Designing a nanobody against ribosomal protein uL24

The target is uL24, a protein of the large ribosomal subunit of Pyrobaculum aerophilum. The binding site spans several strands, the loops beside them and a short stretch of helix.

Target sequence: MSFTTSAQPRKQRRSLYKAPLHLRRKLFNAKLSPELAKKLGVKRLPVRRGDTVLILRGDFKGVTGKVVKVDLKRVRIYVEGATRTNSRGQTVYYPIHPSKVMIVDVDLSDKARQKIIERRKKK

Starting nanobody: QLQLVESGGGLVQPGGSLRLSCEASGSDISLYYMAWYRQAPGKQRELVAWIFLSGDAIYADSVKGRFTISRDNAKNTVYLQMNSLRPEDTAIYYCAAYRLFLGVRPAHWGKGTPVTVSS

The predicted pose of the binder on its target:
Amino acid sequence: MSFTTSAQPRKQRRSLYKAPLHLRRKLFNAKLSPELAKKLGVKRLPVRRGDTVLILRGDFKGVTGKVVKVDLKRVRIYVEGATRTNSRGQTVYYPIHPSKVMIVDVDLSDKARQKIIERRKKK
Amino acid sequence: QLQLVESGGGLVQPGGSLRLSCEASGSDISLYYMAWYRQAPGKQRELVAWIFLSGDAIYADSVKGRFTISRDNAKNTVYLQMNSLRPEDTAIYYCAAYRLFLGVRPAHWGKGTPVTVSS
């Protein structure tokens, strides 16, 4: 299994992505499942590597898997089980927009994650 | 620890109905997301229906309006009511469970129950 982007990284592509990263990070906020939202006291969290997501829309609707990579620059995530075959016959991850997923589980052992959750409860 | 046993599959004519059951043992299904998946020969396994503890459900587009997933936590059982069956619904149907709230989650699968829709 390999990761790929929609295009080879180039100097030109990086210069075109001038939007502030903090604004792009907001696009990773995804709804939590009803059970997870009740448990954590929040309705949305930014998707990150290691979360388990259910894909709600698109060609991979129904796929449930772990997020293996987050591409902040392209606003895409890569999910176990959401793959395609490229023109060379290789299995590669299909990039998924975070708006198409629901978070069904998170790893709460990570203190940085807990800090984000506590901050959002106070909003 | 969780064991899932599907039943209720079989041969049915187009337009017919079947009700699948998934009986769980070894753990309480209230601790799990529950779902039905199916796999036709030569195809990838696909979601049929996913049910939350609230009773809300998500369906594949191909089965909306024809299939209904339900859960009975007291009987530790999940059901799939399948109406207006079509030959395209022919597959092995699997019950799946995803443990809530543990971070690293094993998916747990039943052995499957075959459904054949043909005239």
């Amino acid at each position: 299994m390999s990761f790929t982007t929609s295009a080879q990284p180039r100097k030109q592509r990086r210069s075109l992505y001038k939007a502030p990263l903090h604004l792009r990070r907001k696009l990773f906020n995804a709804k939590l499942s009803p059970e997870l939202a009740k448990k954590l006291g929040v309705k949305r969290l930014p998707v990150r590597r290691g979360d388990t997501v259910l894909i709600l829309r698109g060609d991979f609707k129904g796929v449930t898997g772990k997020v293996v990579k987050v591409d902040l620059k392209r606003v895409r995530i890569y999910v176990e089980g959401a793959t395609r075959t490229n023109s060379r016959g290789q299995t590669v991850y299909y990039p998924i927009h975070p708006s198409k997923v629901m978070i069904v589980d998170v790893d709460l052992s990570d203190k940085a994650r807990q800090k984000i959750i506590e901050r959002r409860k106070k909003k | 620890q969780l064991q899932l046993v599907e039943s209720g599959g079989g041969l049915v004519q187009p337009g017919g109905s079947l009700r699948l059951s998934c009986e769980a043992s070894g753990s309480d299904i209230s601790l799990y997301y529950m779902a039905w998946y199916r796999q036709a020969p030569g195809k990838q396994r696909e979601l049929v229906a996913w049910i939350f503890l609230s009773g809300d459900a998500i369906y594949a587009d191909s089965v909306k309006g024809r299939f209904t997933i339900s859960r009975d936590n007291a009987k530790n059982t999940v059901y799939l009511q399948m109406n207006s069956l079509r030959p395209e619904d022919t597959a092995i149907y699997y019950c799946a469970a995803y443990r809530l709230f543990l971070g690293v989650r094993p998916a747990h699968w039943g052995k499957g129950t075959p459904v054949t829709v043909s005239s």

Residues are numbered sequentially along each chain, not by an antibody scheme. All structures and binding outcomes here come from calculation rather than experiment. Each trial modifies the running best, initially the starting nanobody, and is compared with it.

1. What does G103P do in CDR3? Prediction: It is strongly disfavored by the calculation. The glycine backbone hydrogen-bonds to target D105, whereas proline only grazes that residue. Proline lacks an amide hydrogen and restricts the backbone, which may be costly in this version of the loop.

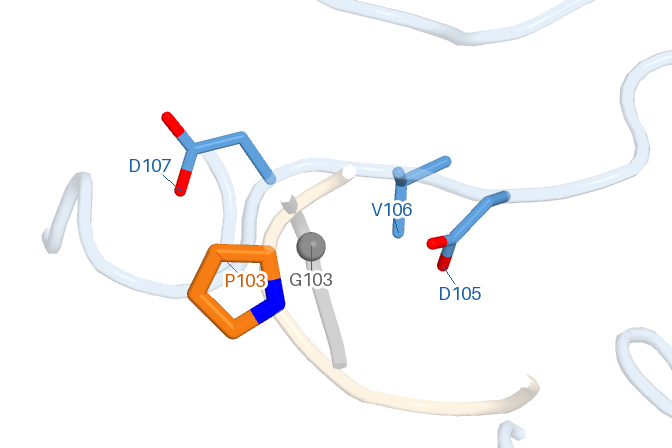
G103P beside target D105, V106 and D107, with the old side chain gray, the new one orange and target residues blue. Each close-up shows one of several predicted models, with close polar atoms joined by dashes; the description keeps to bonds found in a majority of the models.

2. How does L100I+L102R fare in the same loop? Prediction: The variant is about level with the running best and is not kept. Isoleucine rests against target E35 as leucine does, and position 102 skims target D105 with either side chain. Contacts elsewhere shift without a net benefit.

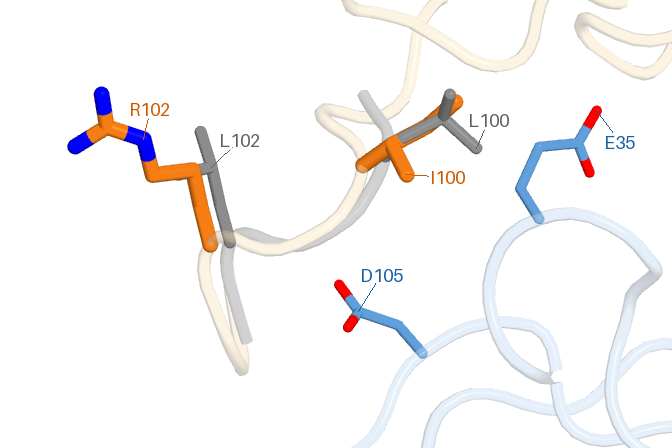
L100I+L102R with target E35 and D105.

3. What about G103P+R105G, both in CDR3? Prediction: Computed binding is about unchanged, so the start stays. Proline again gives up the backbone bond to target D105, while binder L102 now lies against target L36 and D105. Binder position 105 has no stable contact either way, so glycine may offset the proline's cost by loosening the loop.

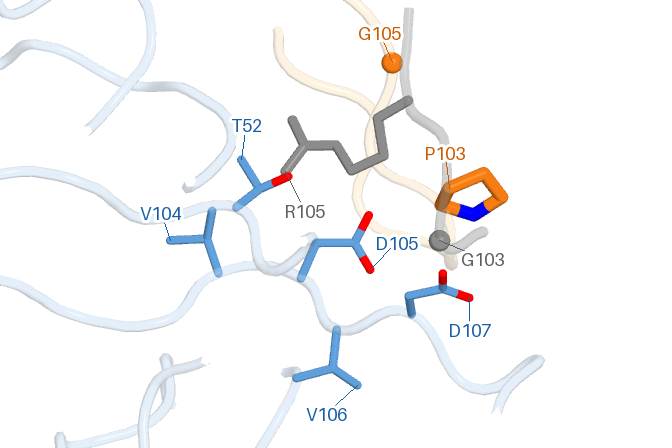
G103P+R105G with target T52 and V104 through D107.

4. What follows from D56E+L100I, in CDR2 and CDR3? Prediction: This is a slightly better predicted binder and becomes the running best. Binder D56 has no lasting contact, while the longer glutamate just reaches target P34. Position 100 stays against target E35, and framework Y37 loses its hydrogen bond to target T64. These contacts do not clearly explain the gain.

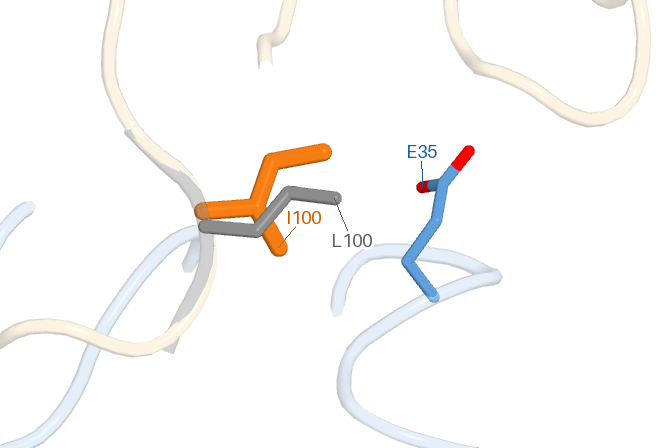
L100I beside target E35.

5. How does CDR3 respond to F101G+L102M? Prediction: The pair is disfavored by the calculation. The F101 ring covers target E35, L36 and K39 on the helix, whereas glycine only brushes target K39 and D105. Binder M102 gains a backbone hydrogen bond, and binder R105 a salt bridge, both to target D105. Here the lost packing may outweigh those additions.

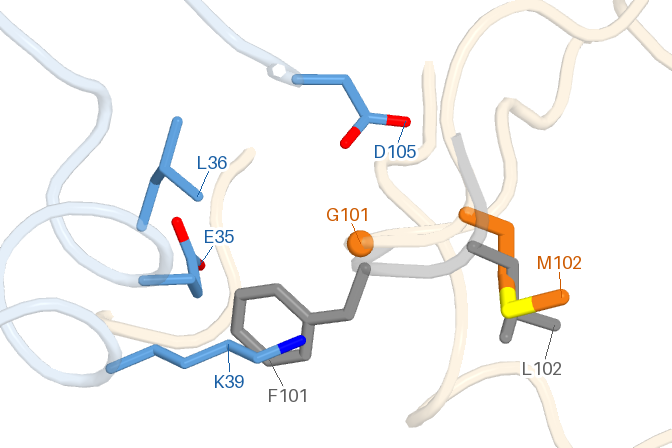
F101G+L102M with target E35, L36, K39 and D105.

6. What happens with L102R+G103P+A107L, all in CDR3? Prediction: The result is a poorer predicted binder. Position 103 loses its bond to target D105, position 102 remains marginal, and binder position 107 still finds no steady partner. Binder Y98 gains hydrogen bonds to target T52 and D105, but framework Y37 and Y59 lose theirs to target G62 and K61, suggesting a less suitable overall fit.

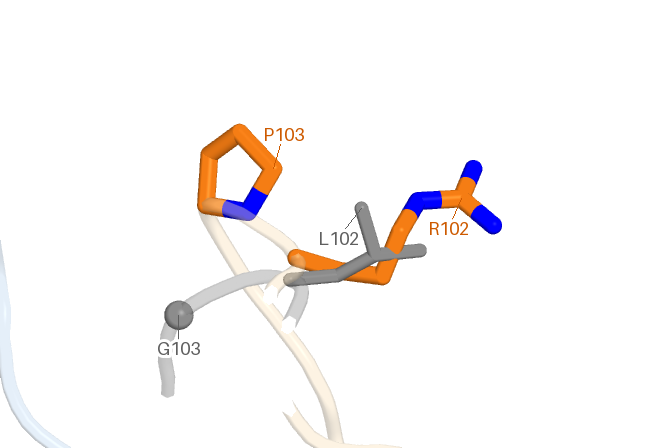
L102R+G103P, with the earlier binder superimposed on the new pose.

7. Where does F101G+L102R+A107L land? Prediction: The calculation shows little preference, and the running best stands. Glycine 101 trades the ring's helix packing for a backbone hydrogen bond to target D105. Binder R102 and L107 make only glancing contacts, while Y98 moves from target T64 to T52. Losing the ring can apparently be compensated, though no single replacement can be credited.

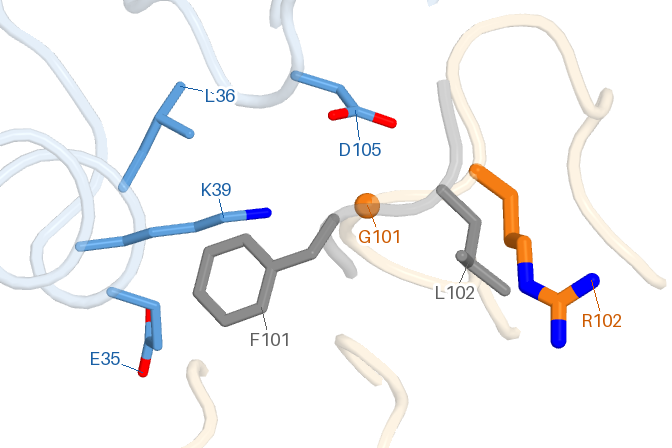
F101G+L102R with target E35, L36, K39 and D105.

8. What does G103P+V104G+A107L do to CDR3? Prediction: It is favored by the calculation and becomes the running best. Position 103 exchanges its backbone bond for proline packing along target D105, V106 and D107. Replacing binder V104 removes its packing against target T52 and K66, and L107 lightly meets target T64. Binder Y98 hydrogen-bonds to target T52 and D105, but it also does so in trial 6, so that alone is insufficient. As in trial 3, a nearby glycine may help the loop accommodate proline, although the three replacements are judged together.

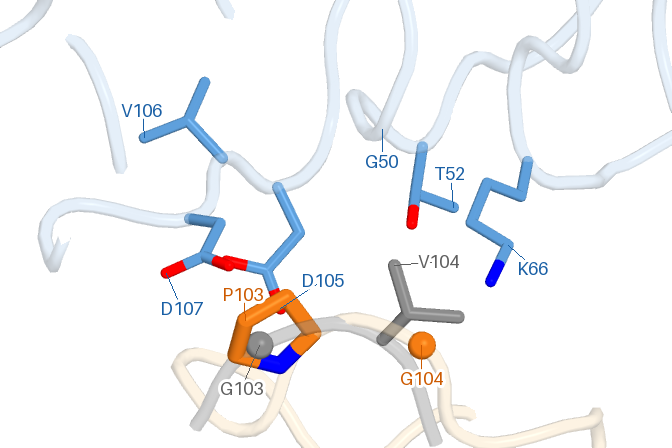
G103P+V104G with target G50, T52, K66 and D105 through D107.

9. How does L53S+L102M, in CDR2 and CDR3, compare? Prediction: Modelled binding hardly moves, and the pair is not carried forward. Serine preserves the leucine's backbone bond and packing with target E35 and adds a hydrogen bond, but neighboring binder S54 loses its own bond there. Methionine keeps the backbone bond that L102 now makes to target D105, which needs no particular side chain.

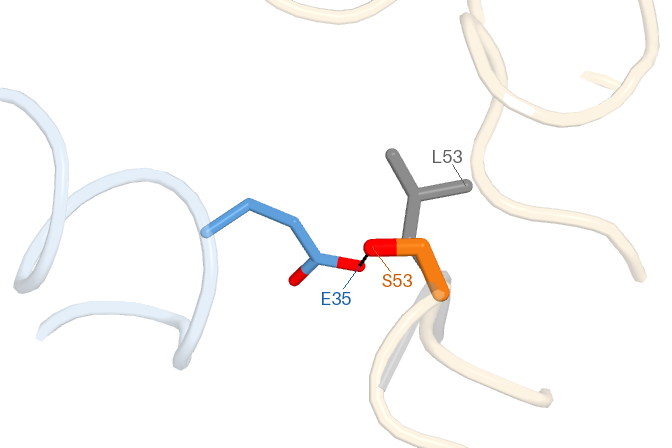
L53S beside target E35.

10. What is the effect of F52L in CDR2? Prediction: It makes a far poorer predicted binder. Phenylalanine sits against target S33, P34 and M102, and leucine retains only the last two. Binder F101 and L102 also lose their backbone bonds to target D105. The broad, flat ring may therefore help seat the whole nanobody, including CDR3.

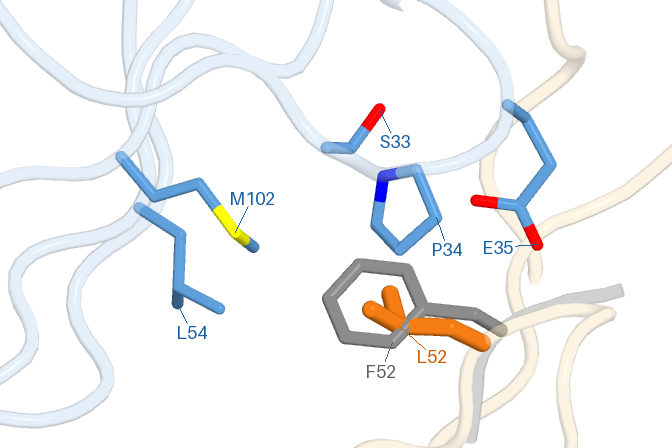
F52L with target S33, P34, E35, L54 and M102.

11. What comes of L53S+I100L+P103S? Prediction: The combination is disfavored by the calculation. Binder S53 adds a hydrogen bond to target E35, and position 100 moves from the edge of target D105 onto E35. Serine 103 bonds through its backbone to target D105 but keeps only the D107 part of the proline's packing. That loss may contribute, as may the hydrogen bonds lost by binder Y37, S54 and Y59.

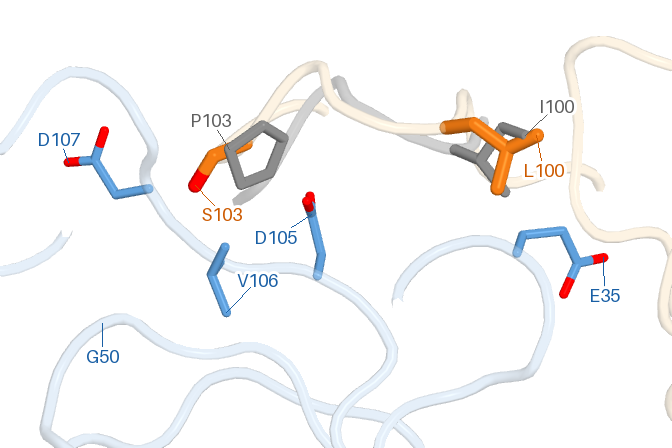
I100L+P103S with target E35, G50 and D105 through D107.

12. How does F52I fare? Prediction: The calculation strongly disfavors it. The variant cannot be placed reliably on the target, so its contacts are unknown. Like leucine, isoleucine is hydrophobic but probably cannot reproduce the ring's fit against target S33, P34 and M102.

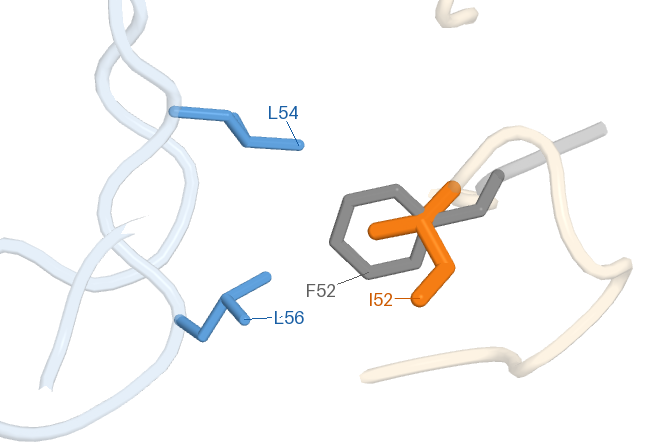
F52I near target L54 and L56, with the earlier binder superimposed on the new pose.

13. What about F52V+Y98R+F101Y, across CDR2 and CDR3? Prediction: This is a much poorer predicted binder, with no trustworthy model of the complex. The replacements remove the F52 ring, swap out the tyrosine bonded to target T52 and D105, and add a hydroxyl to the ring lying on target L36 and K39. Trials 10 and 12 make F52V a likely contributor, but the effects cannot be separated.

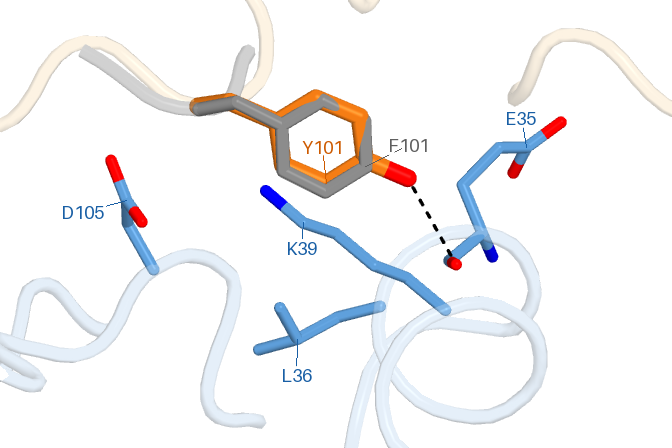
F101Y with target E35, L36, K39 and D105.

14. What does L102R do on its own? Prediction: It is slightly favored by the calculation and becomes the running best. Arginine keeps the leucine's backbone bond to target D105, and framework Y37 gains packing against target G62. A positive charge may suit the neighborhood of target D105 and D107, but no salt bridge appears, and earlier combinations containing L102R show no gain.

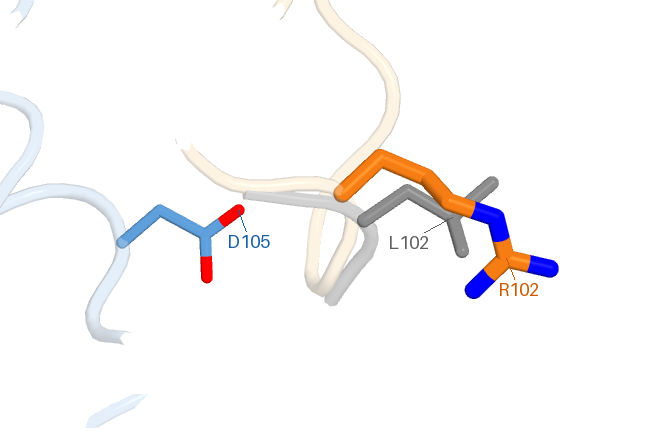
L102R beside target D105.

The best design overall is that of trial 14, a far better predicted binder than the start, with a confidently modelled interface. It carries D56E+L100I+L102R+G103P+V104G+A107L.

Final nanobody: QLQLVESGGGLVQPGGSLRLSCEASGSDISLYYMAWYRQAPGKQRELVAWIFLSGEAIYADSVKGRFTISRDNAKNTVYLQMNSLRPEDTAIYYCAAYRIFRPGRPLHWGKGTPVTVSS

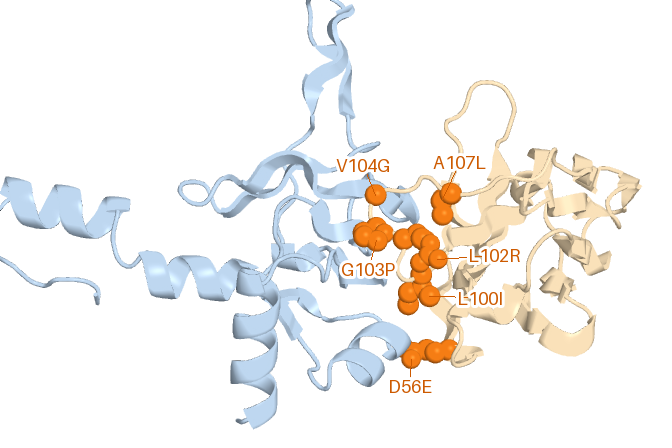
The final complex, with the target pale blue, the binder pale orange and side chains that differ from the start as orange spheres.

What does this target want from a binder? The predictions favor an aromatic core, most clearly F52 against target S33, P34 and M102. Binder Y33 meets target S33 and V104, W50 covers target L54 and T64, and Y98 hydrogen-bonds to target T52 and D105. Binder F101 lies on the target helix, though one combination tolerates its loss. In the framework, Y37 and L47 rest on target G62, and D61 pairs with target K61. These framework residues, like Y33 and W50, are never varied.

The acidic target residues take backbone hydrogen bonds, E35 from binder positions 53 and 54, and D105 from 101 and 102, with arginine slightly preferred at 102. The predictions also favor proline at binder position 103 together with G104 and L107. They argue against introducing that proline without a nearby glycine, and most consistently against replacing the ring at position 52 with a branched aliphatic side chain.